Nanobody substitutions against a stress-response A/B barrel protein

The target was a stress-response A/B barrel domain-containing protein from an unclassified Polynucleobacter, possibly a single domain of it.

Target sequence: MKSTVANVAGYHHVSIYQLLPTALGASRTENTVKLRNWLNQIVANSPEIIGFELIQGNDSSDSANNILMRVVYRNTDGLAKTRSNPEHQKMMAWFSQVSDSKRMNVDYWVSA

Starting nanobody, numbered sequentially along the chain: EVQLVESGGGLVQAGGSLRLSCVASGINISRLDLAWYRQPPGNERDWVATIDEGSTDYADSVKGRFTVSRDNAKNTLYLQMNSLEPEDTATYYCWDDFLEIWGQGTLVTVSS

This is the structural model for those sequences.
């Protein structure tokens, strides 16, 4: 079974980011660890988030630079609440300095 | 705290010009994809223009009349609106695609 989060009923916000090899005096690996830890803290304090996963691409492939982030909300109000969360904004402002300015994302519903 | 603050809206006669500003704080916008949207009274938000590091893009209804630009030193996004028409009347919002946040909006009213 690949991921049970992908099957959670709700509004799925899926994003793919590409981390820079080095940024803010830290490696891609170090920045990925910081991202994961910071996101885990935010998710733990965010009851509007009902599912979360962060998947890093395989080390031995072109996708090794990429991470996939899935956040599942009960509805789009939860997405708006996350966007206005100051800690989330602070994390994303930092993340913009360690990742490519481009991203890909898709939003969709998974039915109950 | 990350904020986007729009200004420069007001009342203008058809054929006139306005320049809108969106000042960002708490995030460096130089490498980010930024956009202007507008919400006409009683309608949904419509995309107006996008700027990224290498290019700009515009909705068909504003091409040739509106120009999006940014000043990285001032951390500010601009929308130059020329040859304004009554259908351009709307609240204009700036949008940061990376953070997925909106500003508060600035009202533009174009009288005939």
């Amino acid at each position: 079974m690949k991921s049970t989060v992908a099957n959670v009923a709700g509004y799925h916000h899926v994003s793919i980011y590409q981390l820079l090899p080095t940024a803010l005096g830290a490696s891609r690996t170090e920045n990925t660890v910081k991202l994961r830890n910071w996101l885990n803290q935010i998710v733990a304090n965010s009851p509007e988030i009902i599912g979360f996963e962060l998947i890093q691409g395989n080390d031995s492939s072109d996708s090794a630079n990429n991470i996939l982030m899935r956040v599942v909300y009960r509805n789009t109000d939860g997405l708006a609440k996350t966007r206005s969360n100051p800690e989330h904004q602070k994390m994303m402002a930092w993340f913009s300095q360690v990742s490519d300015s481009k991203r890909m994302n898709v939003d969709y519903w998974v039915s109950a | 705290e990350v904020q986007l603050v729009e200004s420069g809206g007001g009342l203008v006669q058809a054929g006139g010009s306005l320049r809108l500003s969106c000042v960002a704080s708490g995030i460096n916008i130089s490498r980010l994809d930024l956009a202007w949207y507008r919400q006409p009274p009683g309608n949904e938000r419509d995309w107006v223009a996008t700027i990224d590091e290498g290019s700009t893009d515009y909705a068909d209804s504003v091409k040739g009349r509106f120009t999006v630009s940014r000043d990285n030193a001032k951390n500010t996004l601009y929308l130059q609106m020329n040859s304004l028409e009554p259908e351009d009347t709307a609240t204009y919002y700036c949008w940061d695609d990376f953070l997925e946040i909106w500003g508060q909006g600035t009202l533009v009213t174009v009288s005939s």

All structures and binding effects here were computed, and experiments would be needed to confirm them.

The first design put Leu99Arg/Glu100Arg into CDR3 of the starting nanobody, and predicted binding was weaker. Binder Leu99 had rested against target Met92, while Glu100 had formed salt bridges with target Arg83 and Arg103 and a hydrogen bond with His13. No reliable pose emerged for the variant. Placing positive charge beside two target arginines probably hurt, although the substitutions were not tested separately.

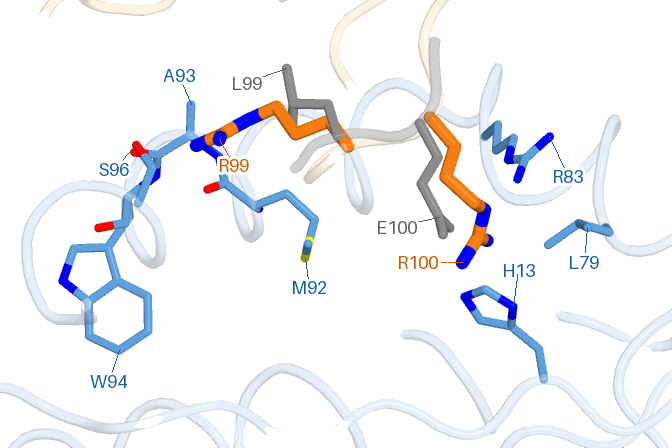
Leu99Arg/Glu100Arg overlaid on the earlier pose near target His13, Arg83 and Met92, with old side chains gray, new ones orange and target residues blue. The close-ups each come from a single predicted structure, whose polar contacts are dashed; the text goes by what most predictions agree on, which may be fewer bonds.

Asp57Asn, in CDR2, scored about level with the parent (the best design so far) and was not kept. Neither side chain made lasting contact with the target, which may explain why removing the charge mattered so little.

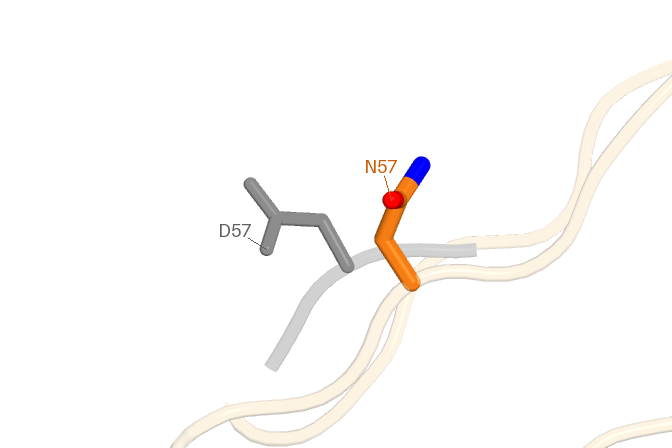
Asp57Asn, with no target residue close enough to be drawn.

Arg31Ser/Glu53Asn was inferior by the score. In CDR1, Arg31 had hydrogen-bonded to the backbone of target Ser96 and Ser99, and through its own backbone to Ser101. Glu53 in CDR2 had no regular partner. The variant could not be placed with confidence, perhaps because serine is too short to span the same distance as arginine.

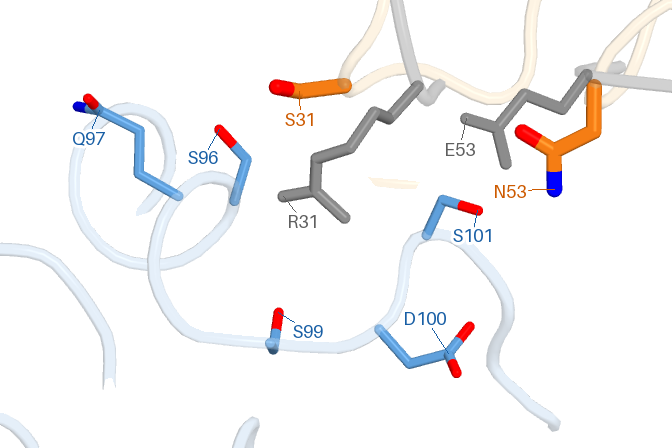
Arg31Ser/Glu53Asn overlaid on the earlier pose, with target Ser96, Ser99 and Ser101.

Phe98Gln weakened predicted binding and left the pose uncertain. The CDR3 phenylalanine had lain against target Tyr17, Met92, Phe95 and Ser96, with its backbone hydrogen-bonded to Arg103. This largely hydrophobic patch spans a strand and a helix, and a flexible, polar glutamine probably covered it less well than a flat ring.

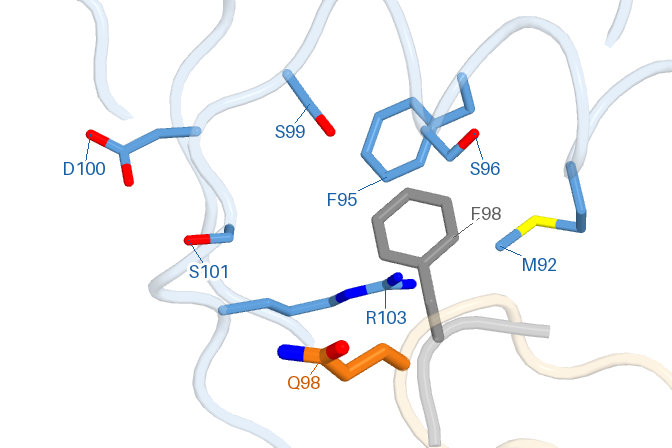
Phe98Gln beside target Met92, Phe95, Ser96 and Arg103.

With Asn28Pro/Arg31Lys/Glu53Arg/Leu99Ile, the design was inferior to the parent and had no dependable pose. Binder Asn28 and Glu53 had made no steady contacts, whereas Arg31 had bonded to the target backbone and Leu99 had touched Met92. Lysine keeps arginine's charge but lacks its forked array of hydrogen-bond donors. That may have contributed, though any of the substitutions could have been responsible.

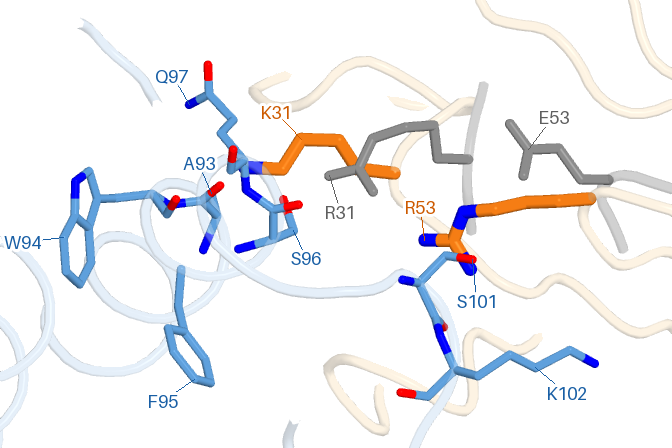
Arg31Lys and Glu53Arg overlaid on the earlier pose, with target Ser96, Ser101 and Lys102.

Asp33Thr in CDR1 left predicted binding essentially unchanged and was not carried forward. The aspartate had formed a salt bridge with target Lys102, while threonine found no steady partner, and binder Leu99 picked up a contact with target Gln89. The salt bridge therefore seemed dispensable, or else the new packing offset its loss.

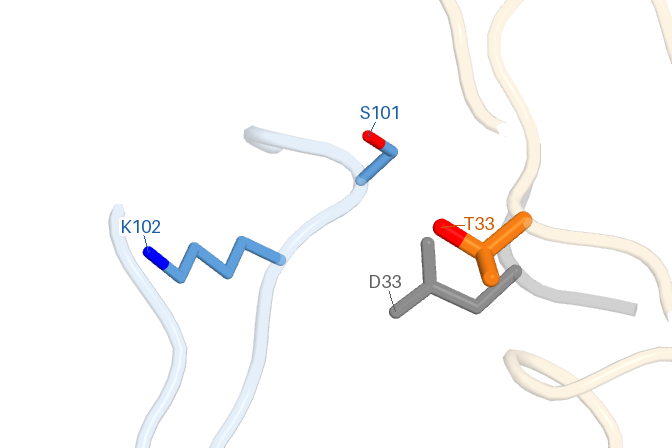
Asp33Thr next to target Ser101 and Lys102.

Arg31Ser on its own gave weaker predicted binding, with no well-defined complex. This showed that the serine was enough to cause a decline without Glu53Asn. The likely cost was the arginine's hydrogen bonds to the backbone of target Ser96 and Ser99, where a helix gives way to a loop.

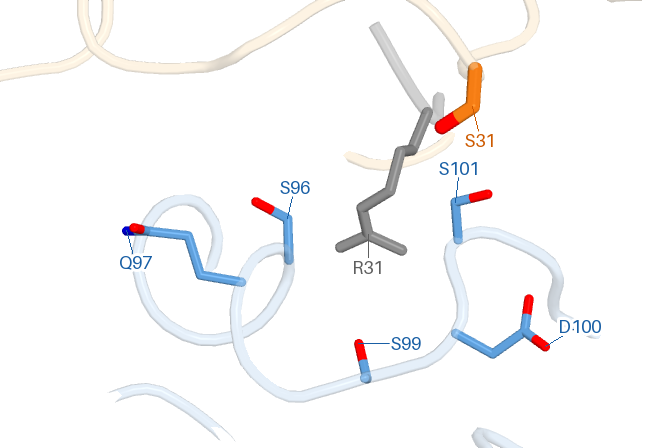
Arg31Ser with target Ser96, Ser99 and Ser101.

Phe98Tyr was inferior by the score, and its placement was unreliable. Tyrosine retains the ring that had packed against target Tyr17, Met92 and Phe95 and adds only a hydroxyl. The site apparently lacked either room for that group or a partner to compensate for burying it.

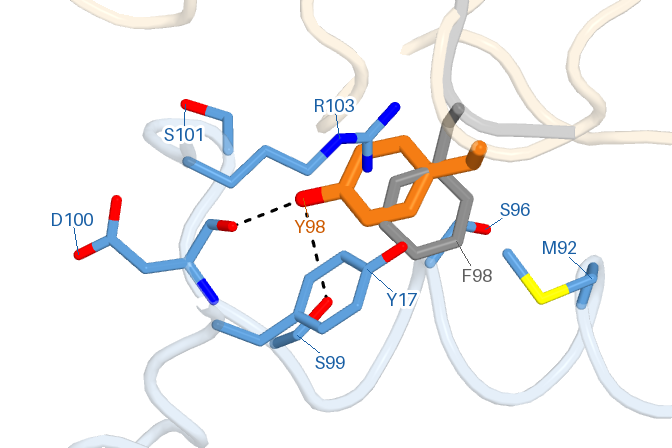
Phe98Tyr among target Tyr17, Met92 and Ser96.

Asp52Lys/Leu99Val strengthened predicted binding, and this design became the parent. In CDR2, Asp52 had formed a salt bridge with target Lys102, whereas the new lysine made no stable contact. Val99 kept the packing on target Met92 and also touched Gln89. Elsewhere, binder Ile101 reached Gln89, Phe98 packed against Lys102, and the Arg31 backbone hydrogen-bonded to Lys102. The compact valine may have let CDR3 settle against the helix, but neither substitution could be credited alone.

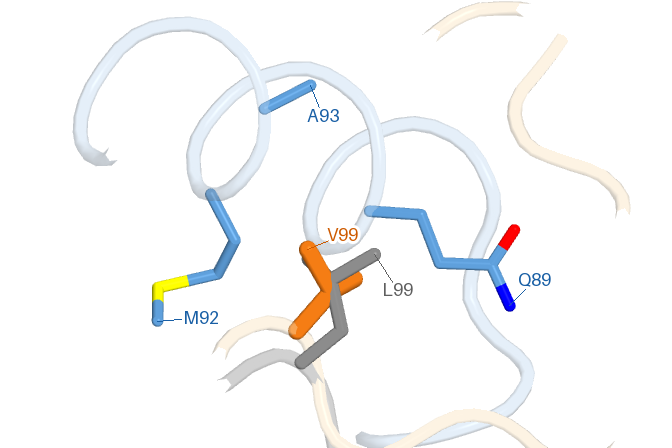
Leu99Val beside target Gln89, Met92 and Ala93.

Phe98Leu, made on this new parent, was far inferior by the score and yielded no trustworthy pose. The ring had by now been contacting target Ser101 and Lys102 as well as Tyr17, Met92, Phe95 and Ser96. Since leucine is also hydrophobic, this result and those for glutamine and tyrosine suggested that the site needed phenylalanine's shape as well as its nonpolar character.

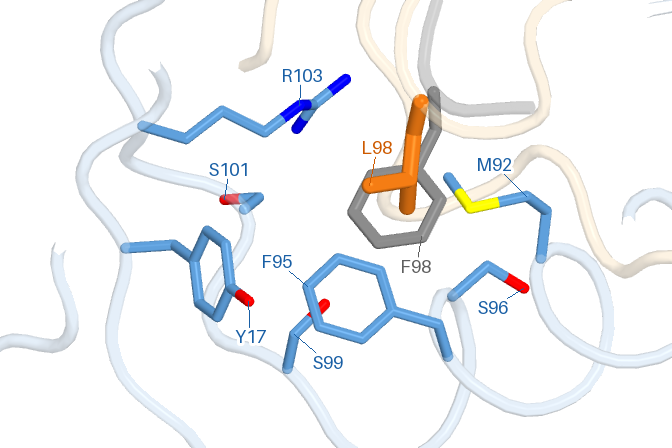
Phe98Leu surrounded by target Tyr17, Met92, Phe95 and Ser96.

After Arg31Trp, predicted binding was much weaker and the pose was unresolved. Arginine had still been bonding to the backbone of target Ser96 and Ser99. Tryptophan is large, but it is rigid and has a single side-chain donor, so bulk seemed no replacement for arginine's reach and hydrogen bonding.

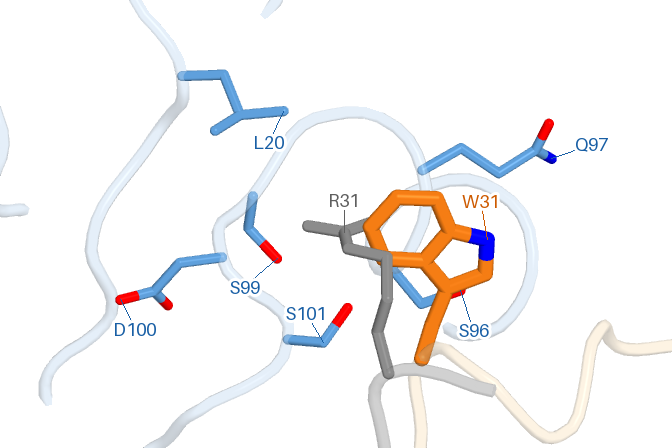
Arg31Trp overlaid on the earlier pose, near target Ser96, Ser99 and Asp100.

Arg31Val/Asp97Leu scored far below the parent, without a credible pose. Valine has no side-chain donor to replace the Arg31 hydrogen bonds. Asp97 in CDR3 had made a backbone hydrogen bond to target Arg103, and leucine would bring a nonpolar group into that charged neighborhood. The share due to each substitution was unknown.

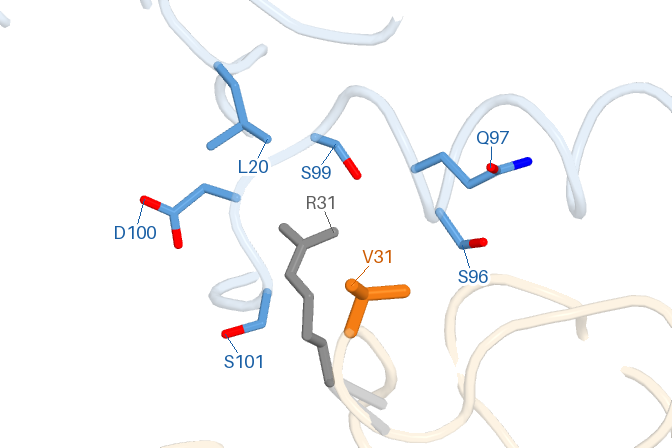
Arg31Val near target Ser96, Ser99 and Ser101.

For Phe98Tyr/Glu100Gln, predicted binding was much weaker and no convincing complex formed. Glutamine could in principle keep Glu100's hydrogen bond to target His13, but not its salt bridges to Arg83 and Arg103. Because tyrosine in place of the packed Phe98 ring had already been unfavorable alone, the design did not establish how much the charge was worth.

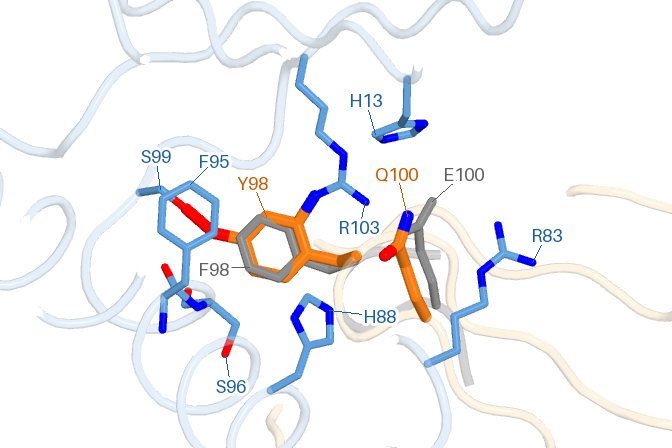
Phe98Tyr/Glu100Gln with target His13, Arg83, Phe95 and Arg103.

Leu32His in CDR1 was far superior by the score and was carried into the next parent. Leucine had only grazed target Ser96, Ser101 and Lys102, and histidine likewise just brushed the two serines. Binder Trp95 gained packing against target Arg83. Meanwhile, Arg31 lost its hydrogen bond to Ser96, and the packing of Asp33 on Lys102 and of Val99 on Gln89 disappeared. The contacts did not explain so large a gain, though histidine may have altered how the loops sat.

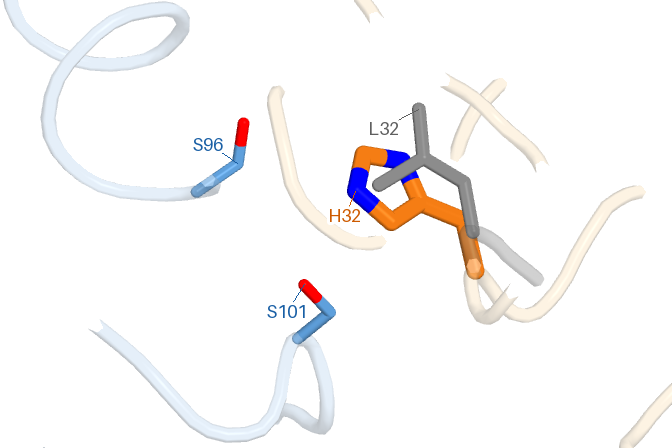
Leu32His beside target Ser96 and Ser101.

His32Thr/Phe98Gln made predicted binding much weaker and the pose indeterminate. It removed both the lightly touching histidine and the ring that lay against target Tyr17, Phe95, Ser96 and the stretch from Ser101 to Arg103. Glutamine at binder position 98 had been unfavorable before, so little could be concluded about threonine.

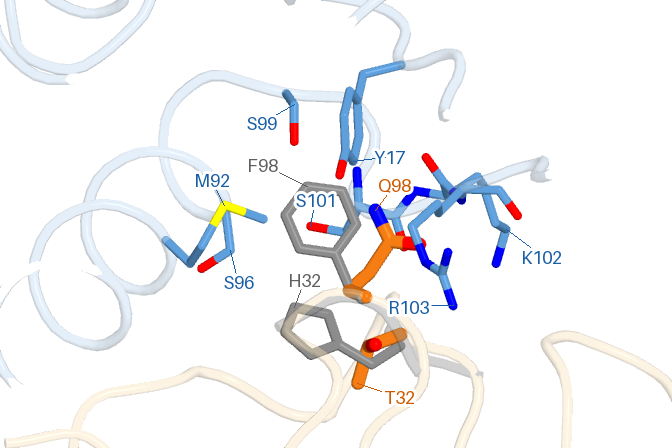
His32Thr/Phe98Gln overlaid on the earlier pose, with target Tyr17, Ser96, Ser101 and Lys102.

The Glu53Ser/Val99Trp design was markedly inferior by the score and could not be positioned reliably. In this parent, Glu53 had acquired a salt bridge to target Lys102, which serine could not form. Val99 had packed on target Met92, where tryptophan may have been too bulky. Either change might have contributed.

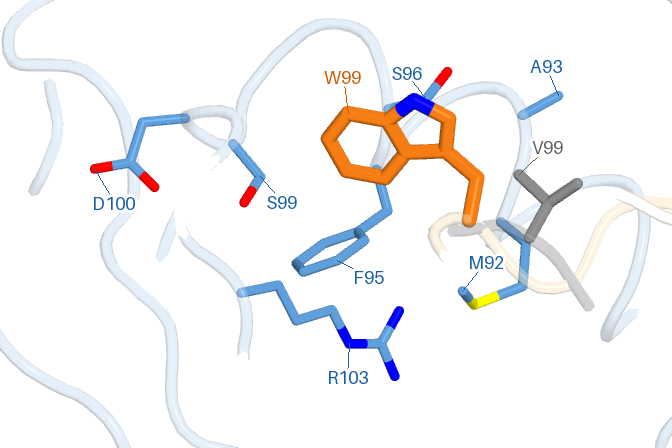
Val99Trp near target Met92, Ala93 and Ser96.

Arg31His/Asp97Trp/Val99Thr/Ile101Gln led to much weaker predicted binding, again with an uncertain pose. Arg31 was by then only skimming the target, but Asp97 had held a salt bridge and a backbone hydrogen bond with target Arg103. Val99 and Ile101 had packed against target Met92 and Gln89, respectively. Losing an acid while making two hydrophobic contacts more polar was a plausible combined cause.

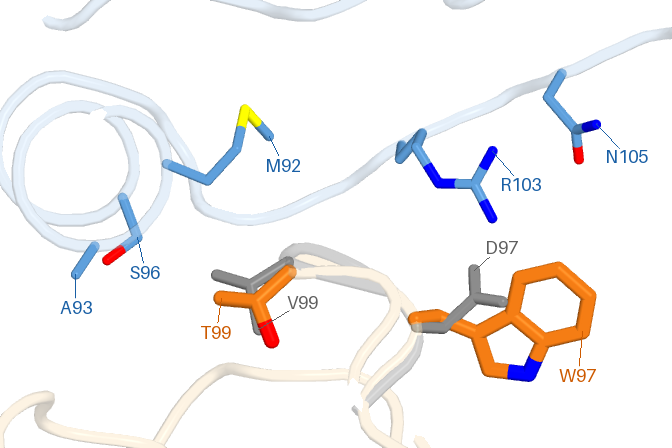
Asp97Trp and Val99Thr overlaid on the earlier pose, with target Met92, Arg103 and Asn105.

Val99His alone was far inferior to the parent by the score. Histidine still packed against target Met92, as valine had, so the contacts did not account for the drop. A polar ring may simply have suited the methionine surface less well than a small aliphatic side chain.

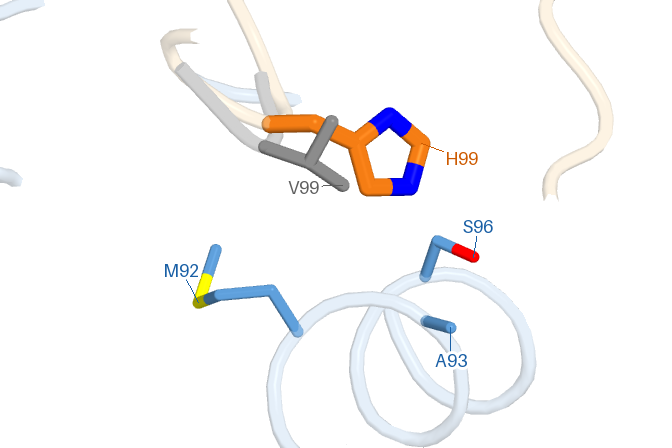
Val99His beside target Met92, Ala93 and Ser96.

With Glu53Pro/Gly54Arg/Asp57Asn/Ile101Leu, predicted binding was stronger, and all four substitutions were kept. Pro53 gave up the salt bridge to target Lys102, Arg54 and Asn57 made no sustained contacts, and Leu101 packed on target Gln89 as isoleucine had. Binder Asp97 moved its salt bridge and backbone hydrogen bond from target Arg103 to Lys102. Framework Val2 gained a contact with target Ala93, while Phe98 lost its contact with Phe95. The gain could not be assigned to one substitution, although Asp57Asn had been neutral in the starting nanobody.

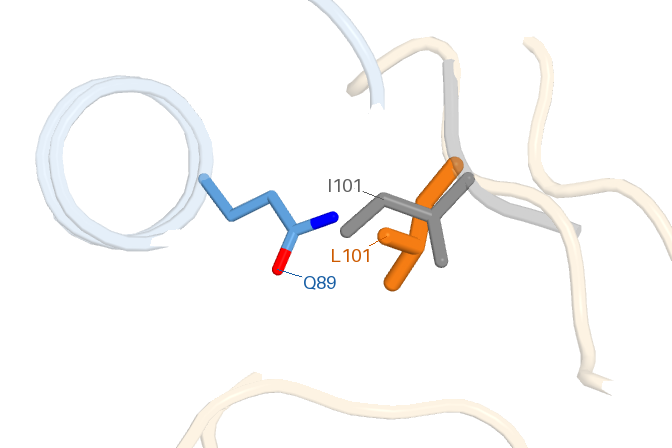
Ile101Leu against target Gln89.

That design was the best overall, far superior to the starting nanobody by the score and with a confidently predicted interface. It carried Leu32His/Asp52Lys/Glu53Pro/Gly54Arg/Asp57Asn/Leu99Val/Ile101Leu.

Final sequence: EVQLVESGGGLVQAGGSLRLSCVASGINISRHDLAWYRQPPGNERDWVATIKPRSTNYADSVKGRFTVSRDNAKNTLYLQMNSLEPEDTATYYCWDDFVELWGQGTLVTVSS

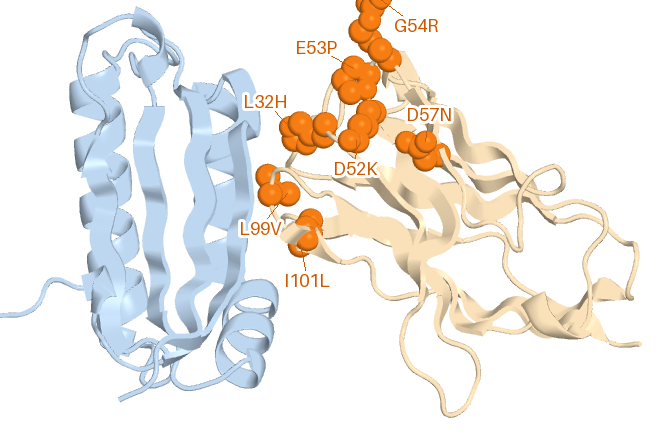
The final complex, with the target pale blue, the binder pale orange and side chains that differ from the start shown as orange spheres.

The predictions favored an interface carried mainly by CDR3, with phenylalanine at binder position 98 lying against target Tyr17, Ser96, Ser99, Ser101 and Lys102. Acids flanked it, with Asp97 paired to target Lys102 and Glu100 to Arg83, Lys102 and His13. Every design that replaced either acid scored worse, although neither was changed alone. The target's helical face suited aliphatic side chains, with binder Val99 on Met92, Leu101 on Gln89, Ile27 on Ala93, and Val2 on Gln89 and Ala93. Binder Trp95 added packing on Arg83.

In CDR1, the predictions favored histidine over leucine at position 32, for reasons that remained unclear. They also favored keeping Arg31, although it had no steady contact in the final model. The acids at binder positions 33, 52 and 53 appeared replaceable despite their salt bridges to target Lys102. The changes to avoid, on these predictions, were glutamine, leucine or even tyrosine at 98, serine or tryptophan at 31 and histidine at 99, and less certainly other bulky or polar residues at 99 and loss of negative charge at 97 or 100.